User: The target is a HEPN domain protein from the Patescibacteria group: MTEKETRGAVKYWEITAKRDYDTMLGLFKIKRYPESLFFGHIVLEKTLKGLVVQETGEQAPFTHDLIRLAKLTKISLNKNELDLLKTISAFNIRARYPEQKLKLYKICTEKYTKDKLEKITKLYKSLCQNQKQ

The starting binder is a nanobody: QVQLQESGGGLVQAGGSLRLSCAASGSLFNRRSMGWYRQAPGKQRELLASITAGGRARYADSVKDRFTISRDNAKNTVYLQINSLKPEDTAVYYCNSILRSASSGRENYWGQGTQVTVSS

In silico complex, binder last:
């Protein structure tokens, strides 16, 4: 990609991740807990895709695999951050299938969901702050 | 955690070329962004070129058409080809390495530098 195209793609992922972050928070407010976590996955996916474009100068791969995306960014993640990505990747898959989604309604209490969203928010903001320069 | 050693500097006539090398010892070279800077006496250190671990190269406008950065991950080495040298390119050239962490931020490492002197 050209330098201009690369900067445009990075900006696209950054802007759309921020919009989905707002949606994630809104879904929590209306007590749509599994749906809020699904958007939490989308926020991290888009943020990581922007960092991959910034790192490679190439289009981000067409994947929902947060661990694969994180590896491509070349940014080091600690064990807790990696475990969070694994957990959130499972929610994305489970939310797509009706049987799995019904089980999620029971697991995703307000307390459980708030805890995960706080961790997602922390990682999202850290990735945004540490990607420049 | 990493040691950087520049080489390939020296005295060269205007219009000439040099290839600077920076050998990195230590781990995780394939995750590091690498850069070349220079500092002339009495001036601030300036960024000339950088290359990400993913292979994206960027250049300062002042050197874009004359300098080329590359990396060889098998040799843990980054290179700067510097062509069409001018007396104003006279400086100490420094290699830089950045390792990024989501929670811990950036770790910067610098080499000792190699002198490039361009005679008129």
């Amino acid at each position: 990609m050209t330098e201009k195209e690369t900067r445009g793609a990075v900006k696209y992922w950054e802007i759309t991740a921020k919009r989905d972050y707002d949606t994630m928070l809104g879904l929590f407010k209306i007590k749509r807990y599994p749906e809020s976590l699904f958007f939490g996955h989308i926020v991290l996916e888009k943020t990581l895709k922007g960092l991959v474009v910034q790192e490679t100068g190439e289009q981000a791969p067409f994947t929902h695999d947060l661990i694969r995306l994180a590896k491509l960014t070349k940014i080091s993640l600690n064990k807790n951050e990696l475990d969070l990505l694994k957990t959130i990747s499972a929610f994305n898959i489970r939310a797509r299938y009706p049987e799995q989604k019904l089980k999620l309604y029971k697991i995703c209490t307000e307390k459980y969901t708030k805890d995960k969203l706080e961790k997602i928010t922390k990682l999202y903001k850290s990735l945004c702050q540490n990607q420049k320069q | 955690q990493v040691q950087l050693q520049e080489s390939g500097g020296g005295l060269v006539q205007a219009g000439g070329s040099l290839r600077l090398s920076c050998a990195a010892s230590g781990s995780l070279f394939n995750r590091r962004s690498m850069g070349w800077y220079r500092q002339a006496p009495g001036k601030q250190r300036e960024l000339l070129a950088s290359i990400t671990a993913g292979g994206r190269a960027r250049y300062a406008d002042s050197v874009k058409d004359r300098f080329t950065i590359s990396r060889d991950n098998a040799k843990n080495t980054v290179y700067l080809q510097i062509n069409s040298l001018k007396p104003e390119d006279t400086a100490v050239y420094y290699c830089n390495s950045i390792l990024r962490s989501a929670s811990s931020g950036r770790e910067n490492y610098w080499g000792q530098g190699t002198q490039v002197t361009v005679s008129s």

How does it sit?

Reply: With both chains numbered sequentially, CDR2 residues Thr52, Ala53 and Gly54 hydrogen-bond to the target's Glu55, while the binder's Arg56 forms a salt bridge with target Glu3. CDR1's Arg31 bonds to target Ser76, and CDR3 holds target Ser76, Asn130 and Gln133, largely through its backbone. All structures and binding effects here come from prediction, not laboratory testing.

This design is the initial reference. Each step mutates the reference, and only improvements carry forward.

User: Do R56T, S101L and S103Q leave affinity intact?

Reply: No, predicted affinity drops sharply, and no reliable pose emerges. Threonine lacks the charge and reach with which the binder's Arg56 engages target Glu3 and Gln54. That may matter, but the two CDR3 mutations could also contribute.

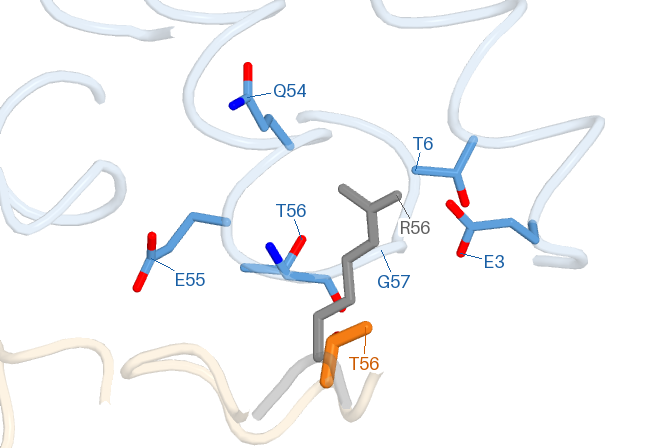
R56T near target Glu3 and Gln54, with the old side chain gray, the new one orange and target residues blue. These views use one predicted model apiece and draw its polar contacts as dashes; the text follows the consensus of the predictions, so the two can differ.

User: Do S103L and G105I strengthen or weaken the complex?

Reply: They greatly weaken the modelled complex. These small CDR3 residues originally graze target Asn130. Now the binder docks differently, with its Leu103 against target Lys18 and its Ile105 without a lasting partner.

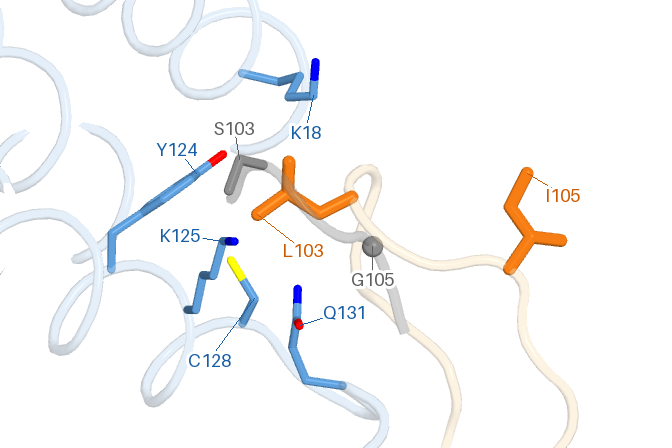
S103L and G105I with target Lys18, Tyr124 and Lys125.

User: Sort R58K, A102D and G105R: stronger binder, weaker binder or no change?

Reply: Weaker, as predicted. The binder's Lys58 gains a salt bridge to target Glu3, but its Asp102 loses alanine's backbone bonds to target Ser76 and Asn130, and its Arg105 finds no partner. The pose shifts, giving the binder's Arg31 new contacts while costing CDR2 two bonds to target Glu55.

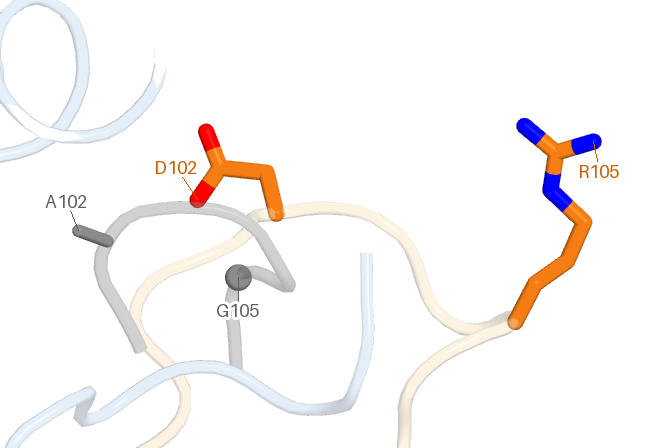
A102D and G105R, with no target residue near enough to draw.

User: Does affinity survive S103F and R106Y?

Reply: No, computed affinity falls steeply. The binder's Tyr106 loses arginine's bonds to target Gln133, and in a different pose its Phe103 lies against target Lys18, Tyr21, Tyr124 and Lys125. This new packing apparently cannot replace the original interface.

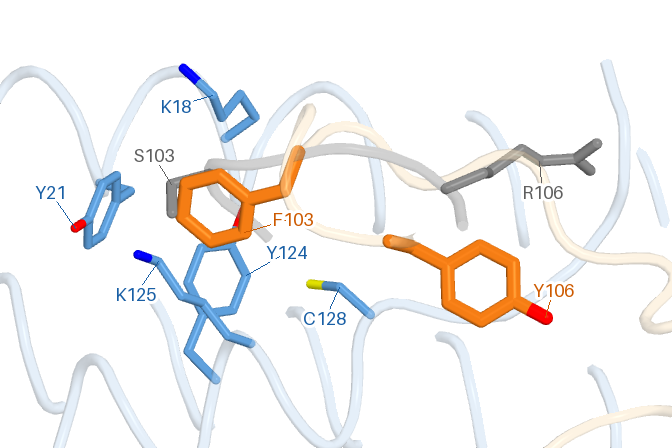
S103F and R106Y with target Lys18, Tyr21 and Tyr124.

User: Do A53D and G54W strengthen or weaken binding?

Reply: They weaken predicted binding severely, leaving the pose uncertain. Both CDR2 positions normally offer backbone bonds to target Glu55. Aspartate may repel that glutamate, and tryptophan may crowd the turn.

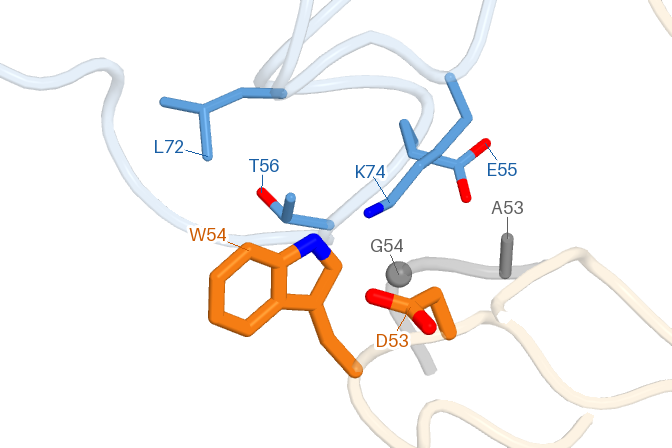
A53D and G54W with target Glu55, Thr56 and Lys74.

User: Where do G54I and S103Y fall: stronger, weaker or unchanged?

Reply: Much weaker in the prediction, with no dependable placement. The binder's Gly54 bonds to target Glu55, and its Ser103 skirts target Asn78 and Glu81. Either spot may be too tight for these bulky replacements.

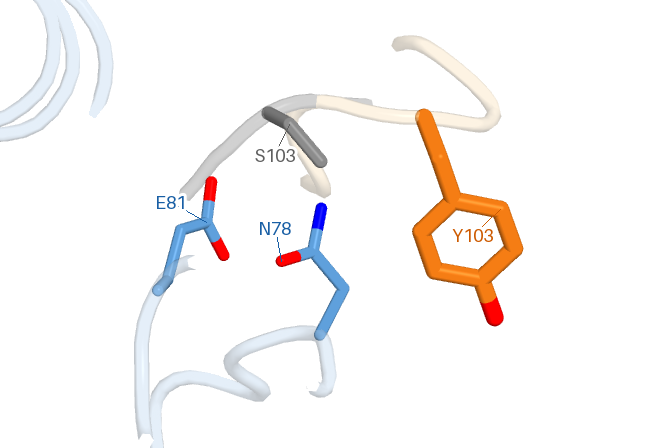
S103Y with target Asn78 and Glu81.

User: Is affinity preserved with N30V, G54L and S103K?

Reply: No, it is predicted to plunge, and the pose is unresolved. The binder's Asn30 only brushes target Lys74, so I suspect the hydrophobic leucine beside target Glu55 or the long lysine in CDR3, though neither is isolated.

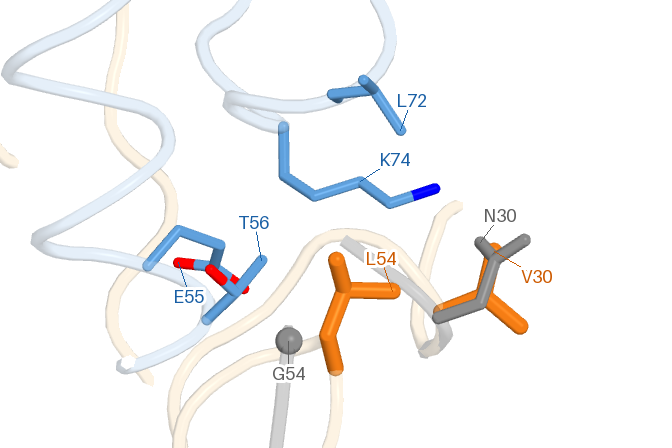
G54L and N30V with target Glu55, Thr56 and Lys74.

User: Do G54D and A102G strengthen or weaken the complex?

Reply: They weaken it greatly in the model. The binder adopts another pose, losing the backbone bonds from CDR2 position 54 to target Glu55 and from CDR3 position 102 to target Ser76 and Asn130. Added negative charge or a floppier CDR3 could be responsible.

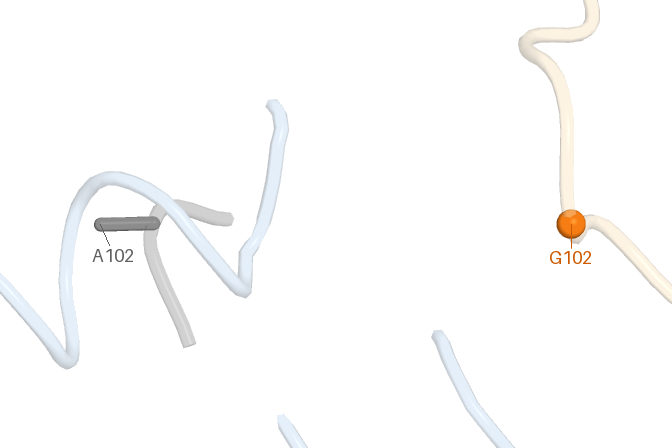
A102G, with no target residue within drawing range.

User: Sort R31M and G54N: stronger, weaker or no change?

Reply: A stronger predicted binder, and the new reference. The binder's Met31 trades arginine's hydrogen bond for packing against target Lys74 and Ser76. Its Asn54 keeps the backbone bond to target Glu55 and adds packing on Glu55 and Thr56. Compact, neutral and polar, asparagine plausibly suits this turn, though the credit is shared. The binder's Arg100 and Ser103 also gain bonds to target Thr73 and Glu81, respectively.

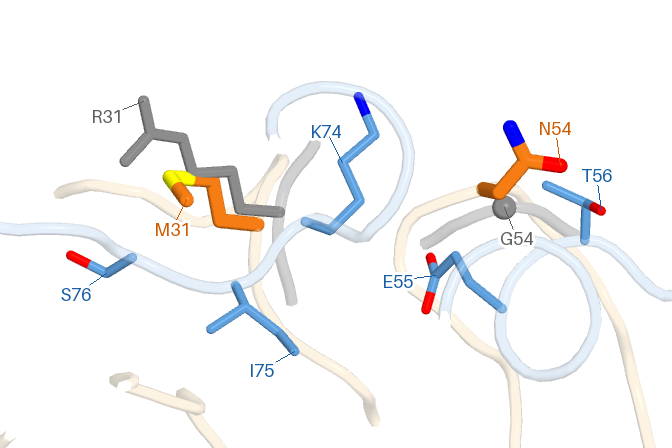
G54N and R31M with target Glu55, Thr56, Lys74 and Ser76.

User: Do R100W and S101W leave affinity intact?

Reply: No, expected affinity collapses, with no trustworthy pose. In the reference, the binder's Arg100 forms a salt bridge to target Glu55 and pairs backbones with target Ser76, while its Ser101 bonds to target Asn130. Adjacent tryptophans may be too bulky for this close approach.

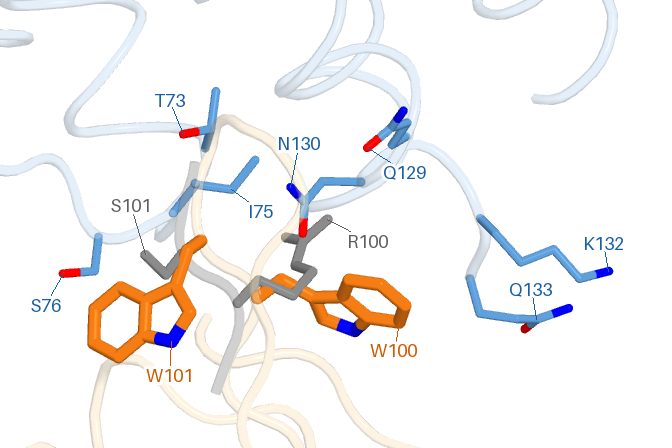
R100W and S101W with target Ile75, Ser76 and Asn130.

User: Do R58V and R100N strengthen or weaken binding?

Reply: They substantially weaken predicted binding. The binder's Val58 gives up the salt bridge arginine now makes to target Glu3. Its Asn100 retains the backbone bond to target Ser76 but loses target Glu55, Thr73 and Ile75, and neighboring CDR3 bonds disappear too. Removing two positive charges near glutamates is a likely cause.

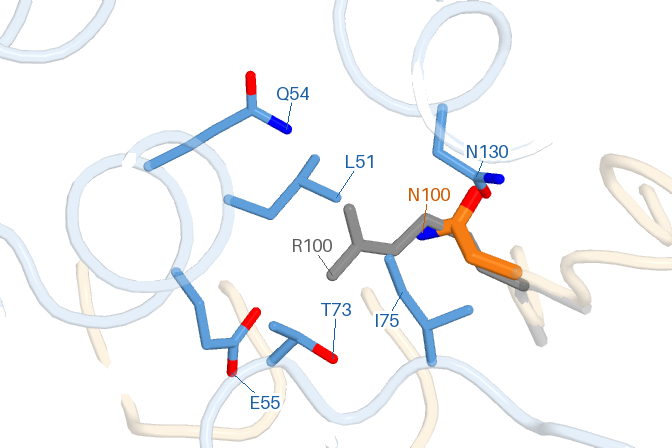
R100N with target Glu55, Thr73 and Ile75.

User: Are R56K, R58F and A102F stronger, weaker or unchanged?

Reply: Far weaker by prediction, without a credible pose. Both CDR2 arginines facing target Glu3 are replaced, and only lysine keeps the charge. Phenylalanine at binder position 102 may also crowd the backbone bonds to target Ser76 and Ser126.

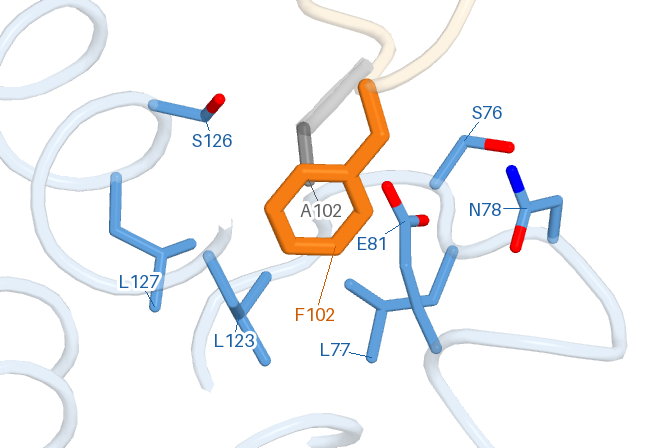
A102F with target Ser76, Leu123 and Ser126.

User: Does affinity hold with S101R, G105V and R106L?

Reply: No, modelled affinity drops heavily, and the placement is unclear. The binder's Ser101 and Gly105 lie by target Asn130, and its Arg106 bonds to the backbone of target Lys132. Leucine's side chain cannot supply that bond, and the other two mutations add bulk.

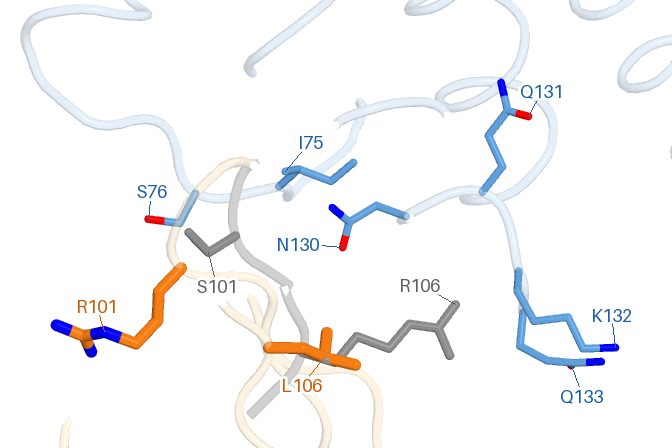
R106L and S101R with target Asn130, Lys132 and Gln133.

User: Do N54G and S103K strengthen or weaken the complex?

Reply: They weaken the predicted complex drastically, leaving no convincing pose. Glycine forfeits asparagine's packing on target Glu55 and Thr56, but the starting design docks with it. Suspicion therefore falls on the binder's Lys103, which may not fit where serine's backbone bonds to target Glu81.

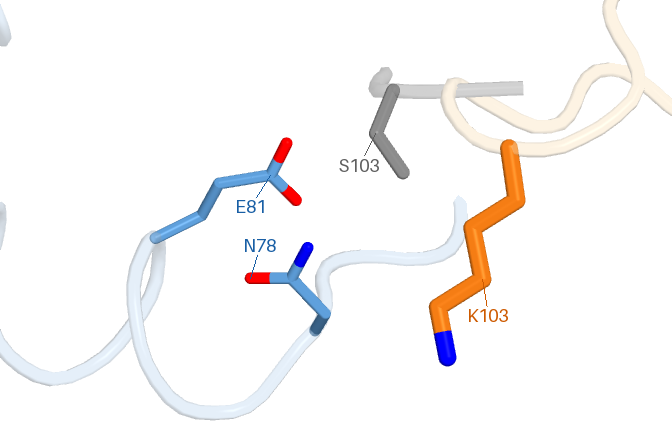
S103K with target Asn78 and Glu81.

User: Sort R32S, E107Q and N108D: stronger, weaker or no change?

Reply: Stronger in the prediction, so all three join the reference. None of these CDR1 and CDR3 positions touches the target consistently, before or after. The binder's Arg100 even loses its bonds to target Glu55 and Thr73, and its Met31 leaves target Ser76. The contacts do not explain the gain.

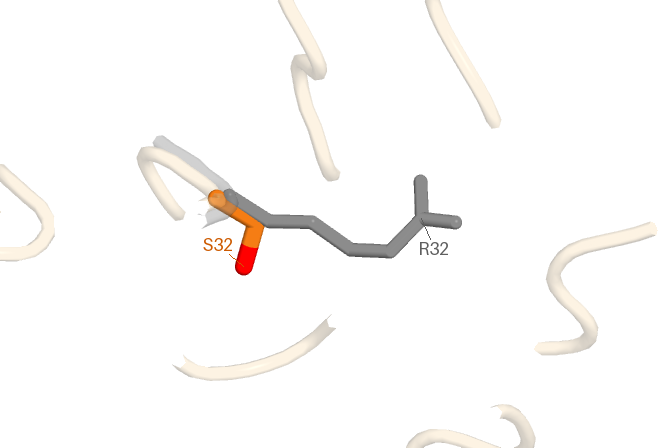
R32S, with no target residue close enough to show.

User: Do N30I, R56V and G105R leave affinity intact?

Reply: No, predicted affinity falls a long way. The binder's Val56 touches only target Thr56, losing arginine's salt bridge to target Glu3 and bond to target Gln54, which probably hurts. Its Ile30 and Arg105 make no lasting contact, and gains elsewhere in CDR3 do not compensate.

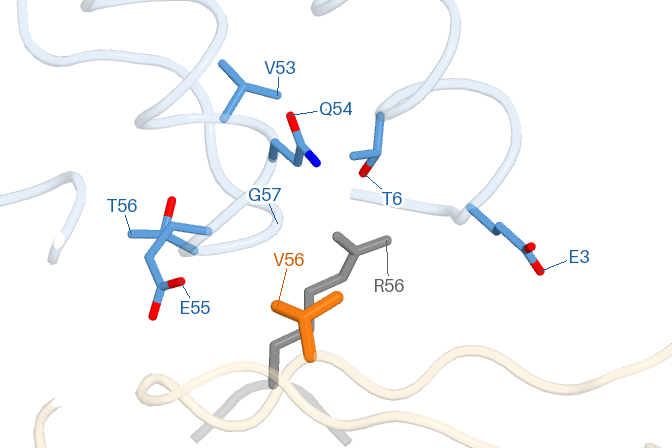
R56V with target Glu3, Gln54 and Thr56.

User: Do N54D and R58D strengthen or weaken binding?

Reply: They weaken computed binding. The binder's Asp54 keeps asparagine's contacts, but its Asp58 puts negative charge beside target Glu3, and its Arg56 loses that salt bridge as well. Repulsion at Glu3 seems the likelier culprit.

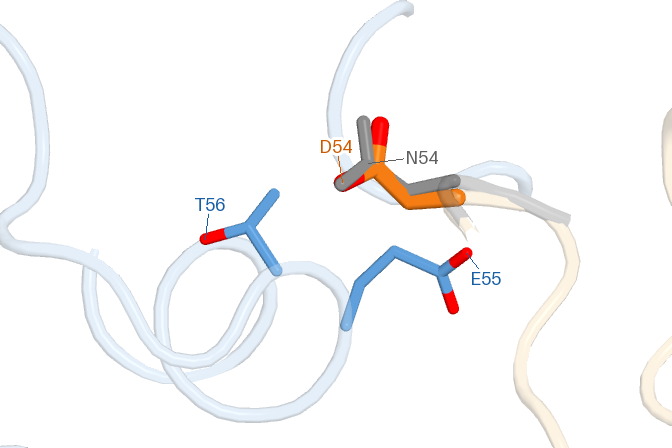
N54D with target Glu55 and Thr56.

User: Where do M31R, R56H and S103G fall: stronger, weaker or unchanged?

Reply: Weaker, the model predicts. The binder's Arg31 only skims target Lys74, where methionine packs. Its His56 still rests on target Thr56 and Gly57 but loses the bonds to Glu3 and Gln54. Its Gly103 makes a backbone bond to target Glu81, apparently too little to offset these losses.

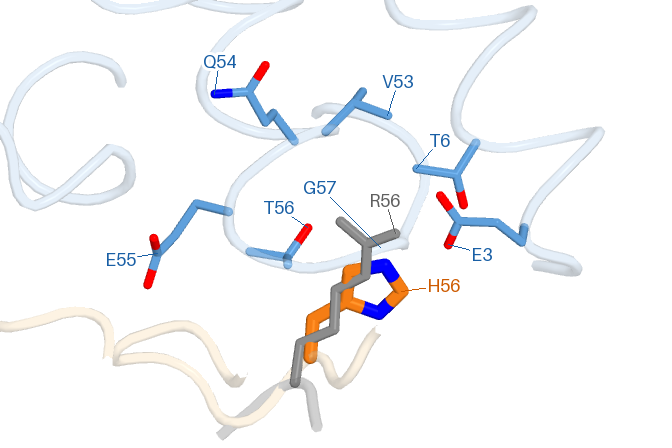
R56H with target Glu3, Gln54, Thr56 and Gly57.

User: Which design is best overall, and what does this target want?

Reply: The best carries R31M, R32S, G54N, E107Q and N108D, and has a confidently predicted interface: QVQLQESGGGLVQAGGSLRLSCAASGSLFNMSSMGWYRQAPGKQRELLASITANGRARYADSVKDRFTISRDNAKNTVYLQINSLKPEDTAVYYCNSILRSASSGRQDYWGQGTQVTVSS

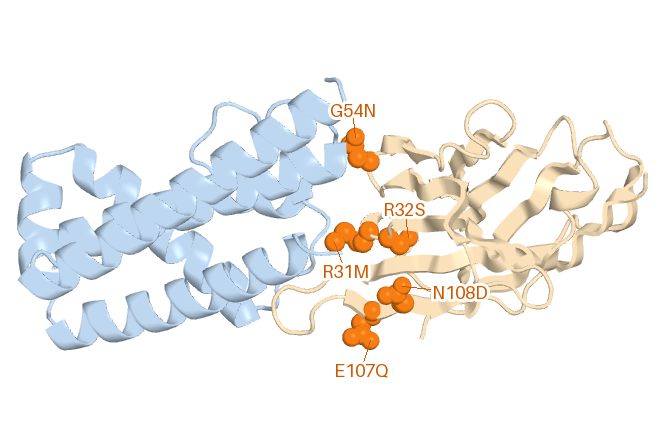
The whole final complex, with the target pale blue, the binder pale orange and mutated side chains as orange spheres.

The predictions favor a CDR2 that grips target Glu55 through Thr52, Ala53 and a compact, neutral Asn54, with arginines at binder positions 56 and 58 facing target Glu3. In CDR1, they favor Met31 packing on target Lys74. In CDR3, they favor Arg100 followed by small residues at 101 to 103, a stretch whose backbone bonds to target Ser76 and Asn130, along with the original Gly105 and Arg106.

They disfavor acidic residues near target Glu3, large hydrophobic side chains at binder position 54, and bulk in the CDR3 tip, especially at 103. Since every step combines mutations, these preferences are inferred from patterns, not isolated effects.